# Designing a nanobody against an antibiotic biosynthesis monooxygenase

Target, a monooxygenase from Acetobacteraceae: MAGELTVIAELSIPPENREKFLEMCAYDSKHSNADEPDCHSFDVMTSNEDPNLIVLVEIYRDQAAFDVHLKTPHFQKFAEAVKTLGAKENNVRFFTRTAP

Starting nanobody: QVQLVESGGGLVQAGGSLRLSCAASGRSFILYNFGWFRQAPGKEREFVAAINVIIGDTYYADSVKGRFTISRDNAKNTVYLQMNSLKPEDTAVYYCAAIGIYAPLTPDAGDYAYWGQGTQVTVSS

Computed backbone of the complex, before any changes:
């Protein structure tokens, strides 16, 4: 899928909120994959070196598909969790997939 | 880190208009939601408006609805606040603030991680 948009988000979470935050990440991933035809994948990863560092790797057909994702109820619920659980966005990067 | 620089403040008569600008640099503009806040002497910082620069969603404080418009120019990495029908109670230092794109549009100043230095707006009667 050459030309796909990849969004890589790195977030830190207070240790006391890690489990709840991972549940919300999984919620956003599940609904993104199920309810968004142009979300091609949404993977939630934890760091092997820092248990409070979470990475989201999200793949969309294009920028318009990501714009749709930002308007979904599941994203809005996830965004509220970012606020209430004190997650910090360390970095968010956008890539164009050239391979496979 | 993203740096935010406000401009466009000044002295204006009641009923007049001003447009404030917030130029973002240092990091990609589309990584953030932006807000405008204001603080009058002796008062707490007050929410004015917020915007998602990707999808264009906006959120306004009740006190400014219909008079103020938040907007963006993504090519210039700039957020604007168009202030019309200005009143003396709009007199304040106006601040631009930024929060990550994965956060909601929020009226809570404590949620914003990055702040400009502010620009003074004075509305004379």
């Amino acid at each position: 899928m050459a030309g796909e948009l990849t969004v890589i988000a790195e977030l830190s979470i207070p240790p006391e909120n890690r489990e709840k935050f991972l549940e919300m990440c999984a919620y956003d991933s599940k609904h993104s994959n199920a309810d968004e035809p142009d979300c091609h994948s949404f993977d939630v990863m934890t760091s092997n070196e820092d248990p409070n560092l979470i990475v989201l790797v999200e793949i969309y057909r294009d920028q318009a598909a990501f714009d749709v994702h930002l308007k979904t109820p599941h994203f809005q619920k996830f965004a509220e969790a970012v606020k209430t659980l004190g997650a910090k966005e360390n970095n968010v990067r956008f890539f164009t997939r050239t391979a496979p | 880190q993203v740096q935010l620089v406000e401009s466009g403040g000044g002295l204006v008569q009641a009923g007049g208009s001003l447009r404030l600008s917030c130029a973002a640099s240092g990091r990609s503009f589309i990584l953030y939601n932006f807000g405008w806040f204001r603080q009058a002497p002796g008062k707490e910082r007050e929410f004015v408006a917020a915007i998602n620069v990707i999808i264009g969603d906006t959120y306004y404080a009740d006190s400014v609805k219909g008079r103020f418009t938040i907007s963006r120019d993504n090519a210039k990495n700039t957020v604007y606040l168009q202030m019309n029908s200005l009143k003396p109670e709009d007199t304040a230092v106006y601040y631009c603030a930024a929060i990550g794109i994965y956060a909601p549009l929020t009226p809570d100043a404590g949620d914003y991680a990055y702040w400009g230095q502010g620009t003074q707006v004075t509305v004379s009667s």

The site spans a helical stretch of the target, including L70, F75 and K83, and neighboring strands carrying E58, E89, V92 and F94. Numbering is sequential along each chain, with no antibody scheme. All structures and binding outcomes here are computed, and none has been tested experimentally.

Swaps always refer to the binder. Each candidate is built from and compared with the working design, the best so far, which stays in place unless a candidate is predicted to beat it.

## The pocket and the helices

Do I54F, Y102R and A103Y damage predicted binding? I54 in CDR2 rests on target L70. In CDR3, Y102 fills a pocket lined by target A9, F75, F78 and V92 and hydrogen-bonds to target E58, while the Y102 and A103 backbones bond to target E89.

They do, severely, and no reliable binding pose emerges. Replacing an aromatic ring with a charge in a largely hydrophobic pocket is a plausible cause, though the other swaps may contribute.

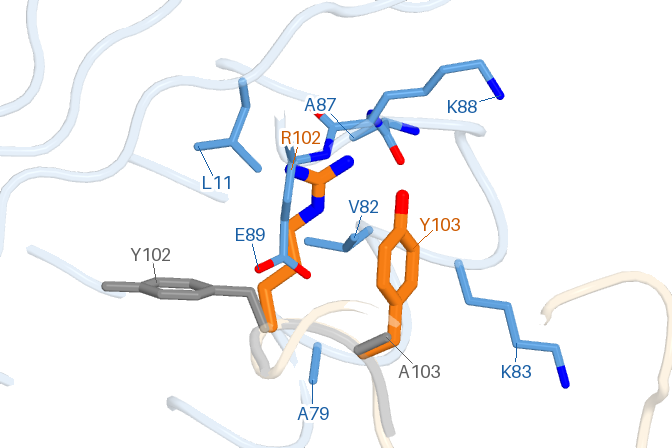
Y102R and A103Y are overlaid on the earlier pose near target V82, K83 and E89, with old side chains gray, new ones orange and target residues blue. In every panel, a dashed line is a polar contact in that particular model; the description keeps to bonds found in a majority of the models.

True or false: do I55Y and D111W strengthen predicted binding? I55 in CDR2 lies against target D67, L70 and K71, and D111 in CDR3 forms a salt bridge with target K83.

False; modelled binding gets much weaker, with no dependable pose. Tryptophan cannot make that salt bridge, and either ring may be too bulky.

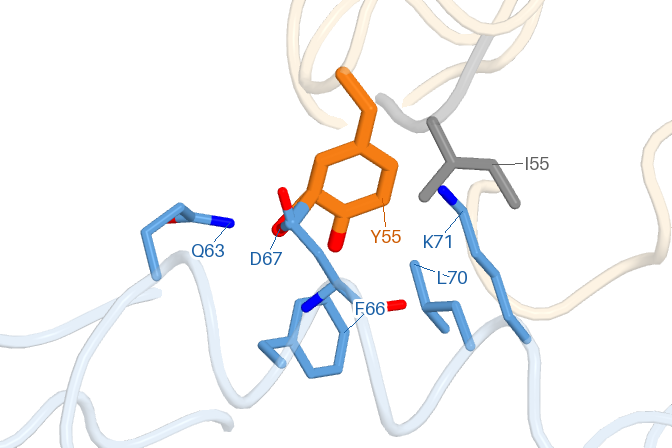
I55Y is shown beside target D67, L70 and K71.

## The surfaces around target F94 and L70

Could you check whether I30R, L31A and I54N give the target a stronger predicted partner? In CDR1, I30 grazes target F94, and L31 covers target V92 and F94. I54 rests on target L70.

Yes, a stronger one, and it becomes the working design. R30 reaches target Q63 and F94, A31 keeps target V92, and N54 adds a hydrogen bond to target Q63. Binder S28 and I101 gain contact with target F94 and L70 respectively, although D108 loses its salt bridge to target K83. A smaller residue at 31 may let the loops settle closer, but no swap is tested alone.

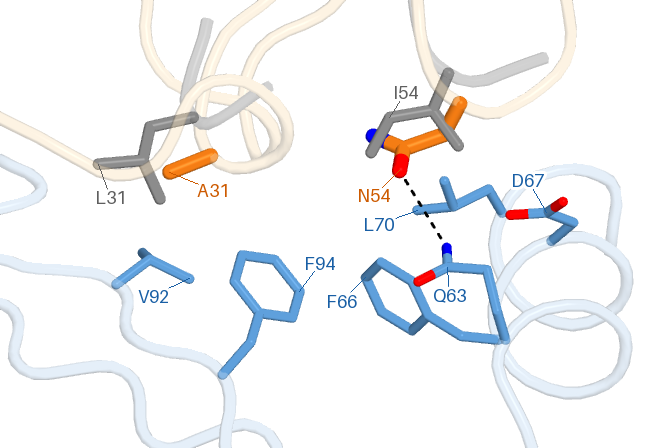
I54N and L31A are shown with target Q63, L70, V92 and F94.

Could R30H and I101E weaken the modelled interaction? R30 meets target Q63 and F94. I101 in CDR3 touches target L70 and V92, and its backbone bonds to target E89.

Yes, they likely weaken it greatly. H30 loses target Q63, E101 loses target V92, and the hydrogen bonds from binder N54 and A103 disappear. Glutamate probably suits this greasy surface poorly, especially near acidic target E89.

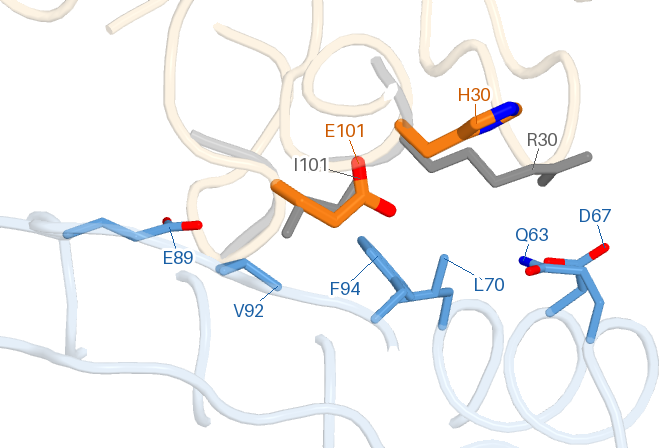
I101E and R30H are shown near target Q63, L70, E89 and F94.

Do I101V and P104L damage predicted binding? I101 spans target L70 and V92, while P104 in CDR3 leans on target A79 and K83.

They don't; modelled binding improves, and both enter the working design. V101 keeps the same partners, and L104 lies against target Q76 and A79, although binder A103 loses its backbone bond to target E89. Valine may fit more neatly, and leucine may cover the helix better.

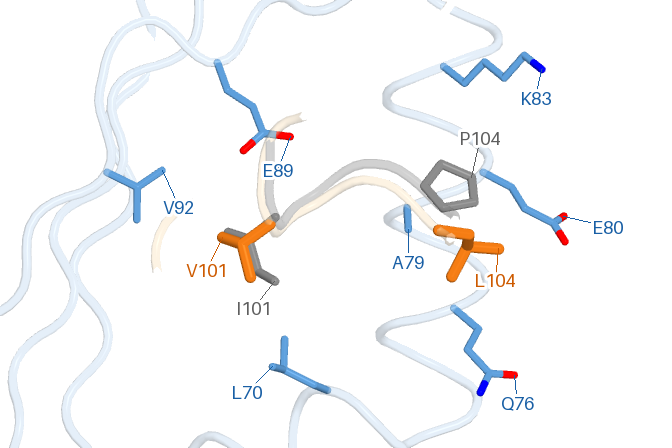
I101V and P104L are shown with target L70, Q76, A79 and V92.

True or false: do A31S and V101I strengthen predicted binding? A31 touches target V92, and V101 sits against target L70 and V92.

False; modelled binding gets weaker. S31 adds a hydrogen bond to the target V92 backbone and I101 keeps valine's partners, but binder S28 leaves target F94. The new bond may not repay the cost of shielding a hydroxyl from water, or isoleucine may fit less well.

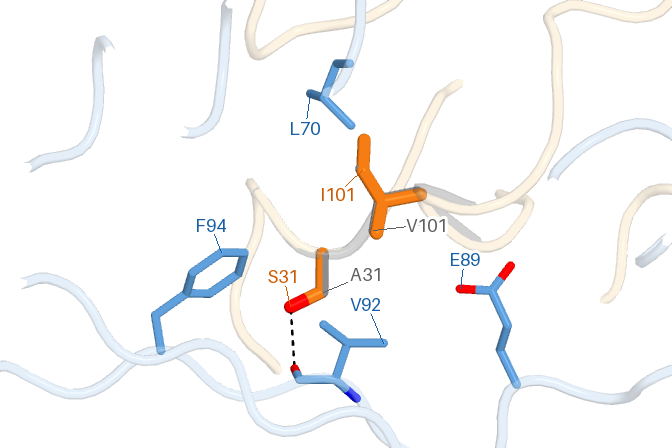
V101I and A31S are shown beside target L70, V92 and F94.

## CDR2 and the flanks of CDR3

Do N54K and D108N give the target a stronger predicted partner? N54 hydrogen-bonds to target Q63 and touches target L70. D108 in CDR3 only brushes target K83.

No, a far weaker one, for which no credible pose is found. Lysine may be unable to reproduce asparagine's compact hydrogen bond, and D108N removes a negative charge near target K83.

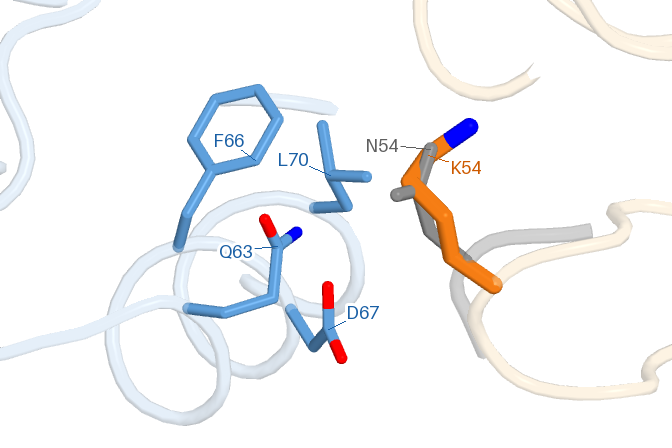
N54K is shown near target Q63, D67 and L70.

Could N52F and A103P weaken the modelled interaction? N52 in CDR2 skims target L70, and A103 lightly touches target A79 and E89.

Yes, they likely weaken it sharply. F52 finds no lasting partner and P103 only grazes target E89. Binder S28, V101 and L104 lose target F94, L70 and Q76 respectively. Proline restricts the backbone and lacks an amide hydrogen, so it may distort CDR3.

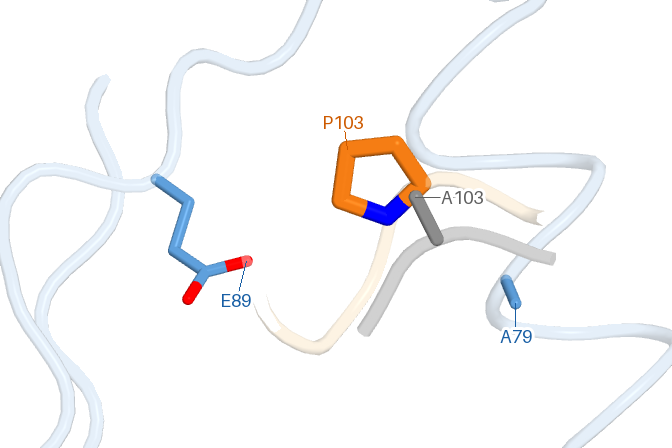
A103P is shown beside target A79 and E89.

Do I55Q and G100Q damage predicted binding? I55 covers target D67, L70 and K71, while G100 in CDR3 has only marginal contact with target E89.

They do; modelled binding suffers badly. Q100 hydrogen-bonds to the target E89 backbone, but Q55 loses target D67, V101 leaves target L70, and Y102 trades target V92 for F66. A side chain at 100 may displace the loop, and glutamine at 55 offers less hydrophobic surface.

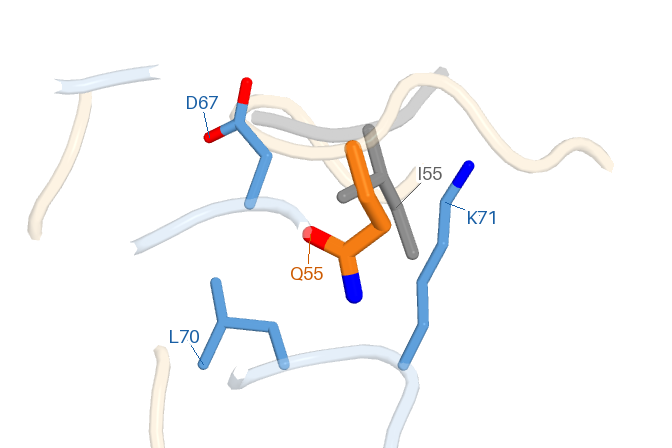
I55Q is shown with target D67, L70 and K71.

True or false: do D57E and A113D strengthen predicted binding? Neither D57 in CDR2 nor A113 in CDR3 makes sustained contact with the target.

False; modelled binding is essentially unchanged, and neither swap is kept. E57 stays clear, D113 just brushes target K88, and binder Y102 picks up target L56. Both positions are probably too peripheral to matter much.

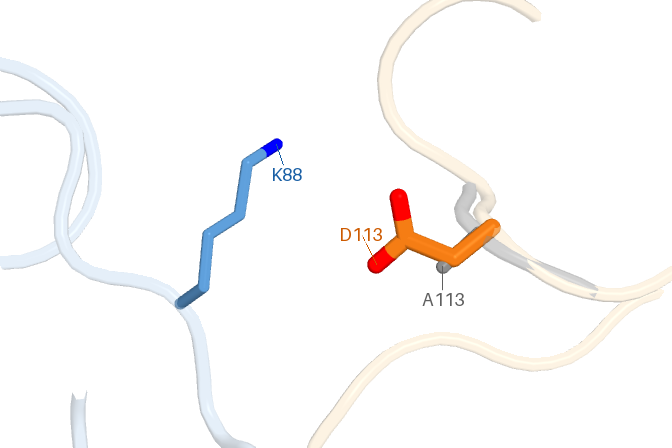
A113D is shown near target K88.

## The tip of CDR3 and its neighbors

Can you tell whether V101I and Y102T make a stronger predicted partner? V101 touches target L70 and V92, while Y102 occupies the pocket by target F75 and F78 and bonds to target E58.

They make a weaker one. I101 keeps the same partners. T102 hydrogen-bonds to target E89 but gives up the pocket and the bond to target E58, probably because threonine is too short to reach them.

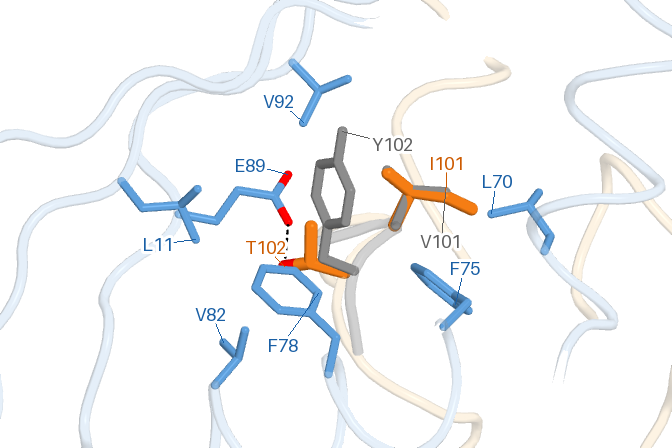
Y102T and V101I are shown with target L70, F75, F78 and E89.

Could V101I and L104S weaken the modelled interaction? V101 rests on target L70 and V92, and L104 on target Q76 and A79.

Yes, they likely weaken it. I101 again keeps its partners, while S104 only skims target A79. Lost helix coverage is a reasonable explanation, but every candidate carrying V101I falls behind, so that swap may share the blame.

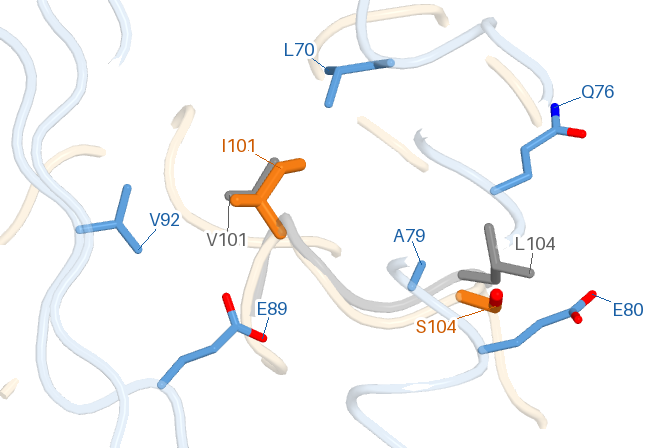
V101I and L104S are shown near target L70, Q76, A79 and V92.

Do N52M and V101L damage predicted binding? N52 grazes target L70, while V101 bridges target L70 and V92.

They do; modelled binding suffers. M52 makes no stable contact, and L101 exchanges target V92 for F66. Binder Y102 gains target V82, but N54 loses its bond to target Q63 and L104 leaves target Q76. Leucine's different branching may nudge the loops out of position.

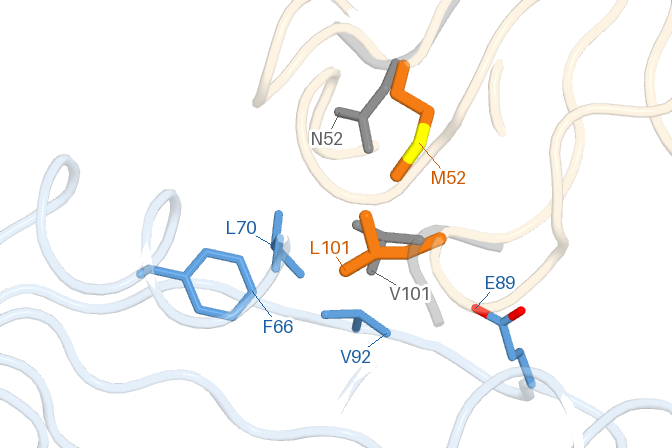
V101L and N52M are shown with target F66, L70 and V92.

True or false: do S28T and G100S strengthen predicted binding? S28 in CDR1 touches target F94, and G100 sits lightly against target E89.

False; modelled binding gets weaker. T28 keeps target F94 and S100 presses on target E89, but binder V101 and Y102 lose their backbone bonds to that glutamate. Y102 also trades target F75 for L56. Together with G100Q, this suggests that the loop needs glycine's small size or flexibility.

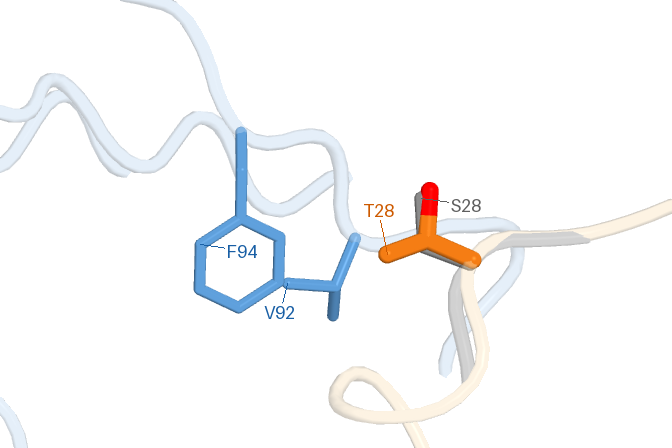
S28T is shown beside target V92 and F94.

## The strand edge and the helix rim

Do R27K and A31M give the target a stronger predicted partner? R27 in CDR1 makes faint contact with target N91 in this model, and A31 sits on target V92.

No, a much weaker one. K27 brushes target N90 and N91, M31 spreads over target N91 and V92, and binder S28 loses target F94. Methionine may prop CDR1 away from the strand.

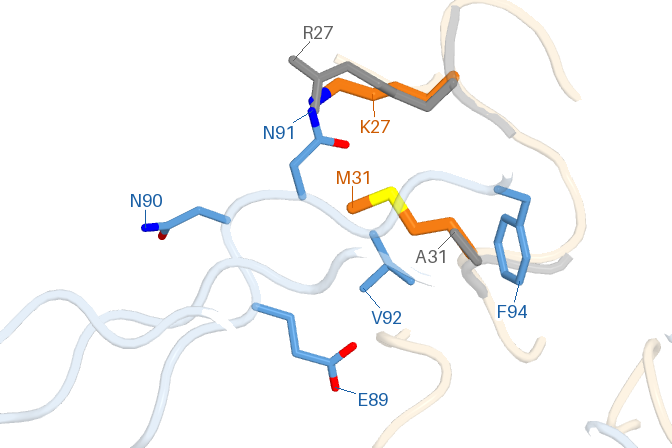
A31M and R27K are shown with target N90, N91, V92 and F94.

Could N52R and A103R weaken the modelled interaction? N52 only skims target L70, and A103 grazes target A79 and E89.

Unlikely; they should strengthen it, and both join the working design. R52 hydrogen-bonds to the target L70 backbone, which phenylalanine and methionine side chains cannot do. R103 lies along target V82 and K83. The added bond and packing may outweigh repulsion from that lysine, though neither swap is isolated.

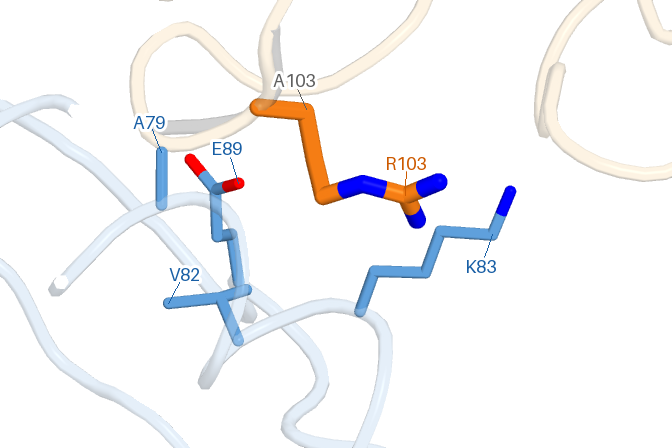
A103R is shown near target A79, V82, K83 and E89.

Do R27Y, A31L and V101F damage predicted binding? R27 now hydrogen-bonds to target N91 and the target N90 backbone. A31 touches target V92, and V101 meets target L70 and V92 while its backbone bonds to target E89.

They do; modelled binding suffers greatly. Y27 bonds to target R93, L31 covers target V92, R93 and F94, F101 reaches target V7, F66 and F75, and R30 gains a salt bridge to target D67. However, the backbone bond from 101 disappears, N54 loses target Q63 and I55 leaves target L70. The extra bulk probably displaces well-placed contacts.

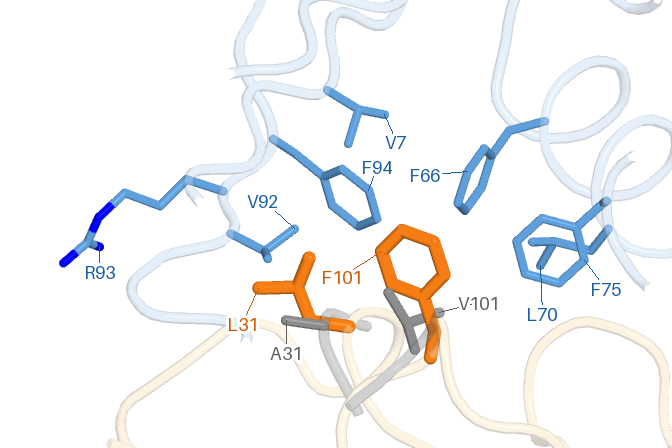
V101F and A31L are shown with target F66, L70, F75, V92 and F94.

## What this target wants

The best design carries I30R, L31A, N52R, I54N, I101V, A103R and P104L. It is predicted to bind far better than the start, with a confidently modelled interface.

Its sequence: QVQLVESGGGLVQAGGSLRLSCAASGRSFRAYNFGWFRQAPGKEREFVAAIRVNIGDTYYADSVKGRFTISRDNAKNTVYLQMNSLKPEDTAVYYCAAIGVYRLLTPDAGDYAYWGQGTQVTVSS

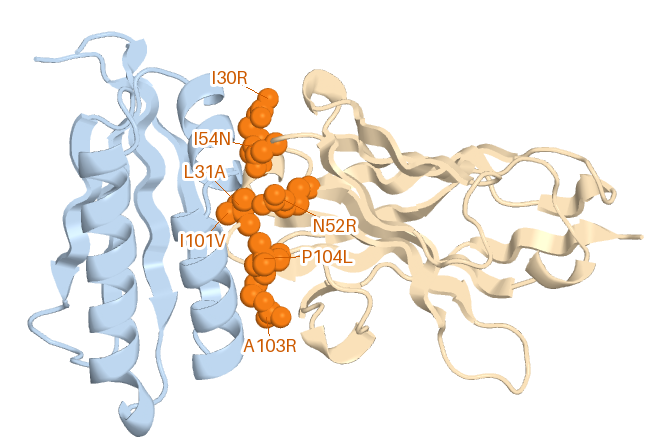
The final complex shows the target in pale blue and the binder in pale orange, with side chains changed from the start as orange spheres.

Since swaps come in groups, preferences at single positions are inferences. In CDR3, the predictions favor tyrosine at 102, filling the hydrophobic pocket and bonding to target E58. Glycine at 100 and compact valine at 101 appear to hold the backbone against target E89. R103 and hydrophobic L104 cover the helix, while acidic D111 pairs with target K83.

In CDR2, they favor long, hydrogen-bonding R52 at the target L70 backbone, polar N54 at target Q63 and aliphatic I55 against the helix. In CDR1, they favor R27 bonding to target N90 and N91, S28 and R30 on target F94, and small A31 over target V92.

The predictions argue against bulk at 31 or 101, any side chain at 100, charge at 101 or 102, proline at 103, and new contacts gained by displacing those at the center of the site.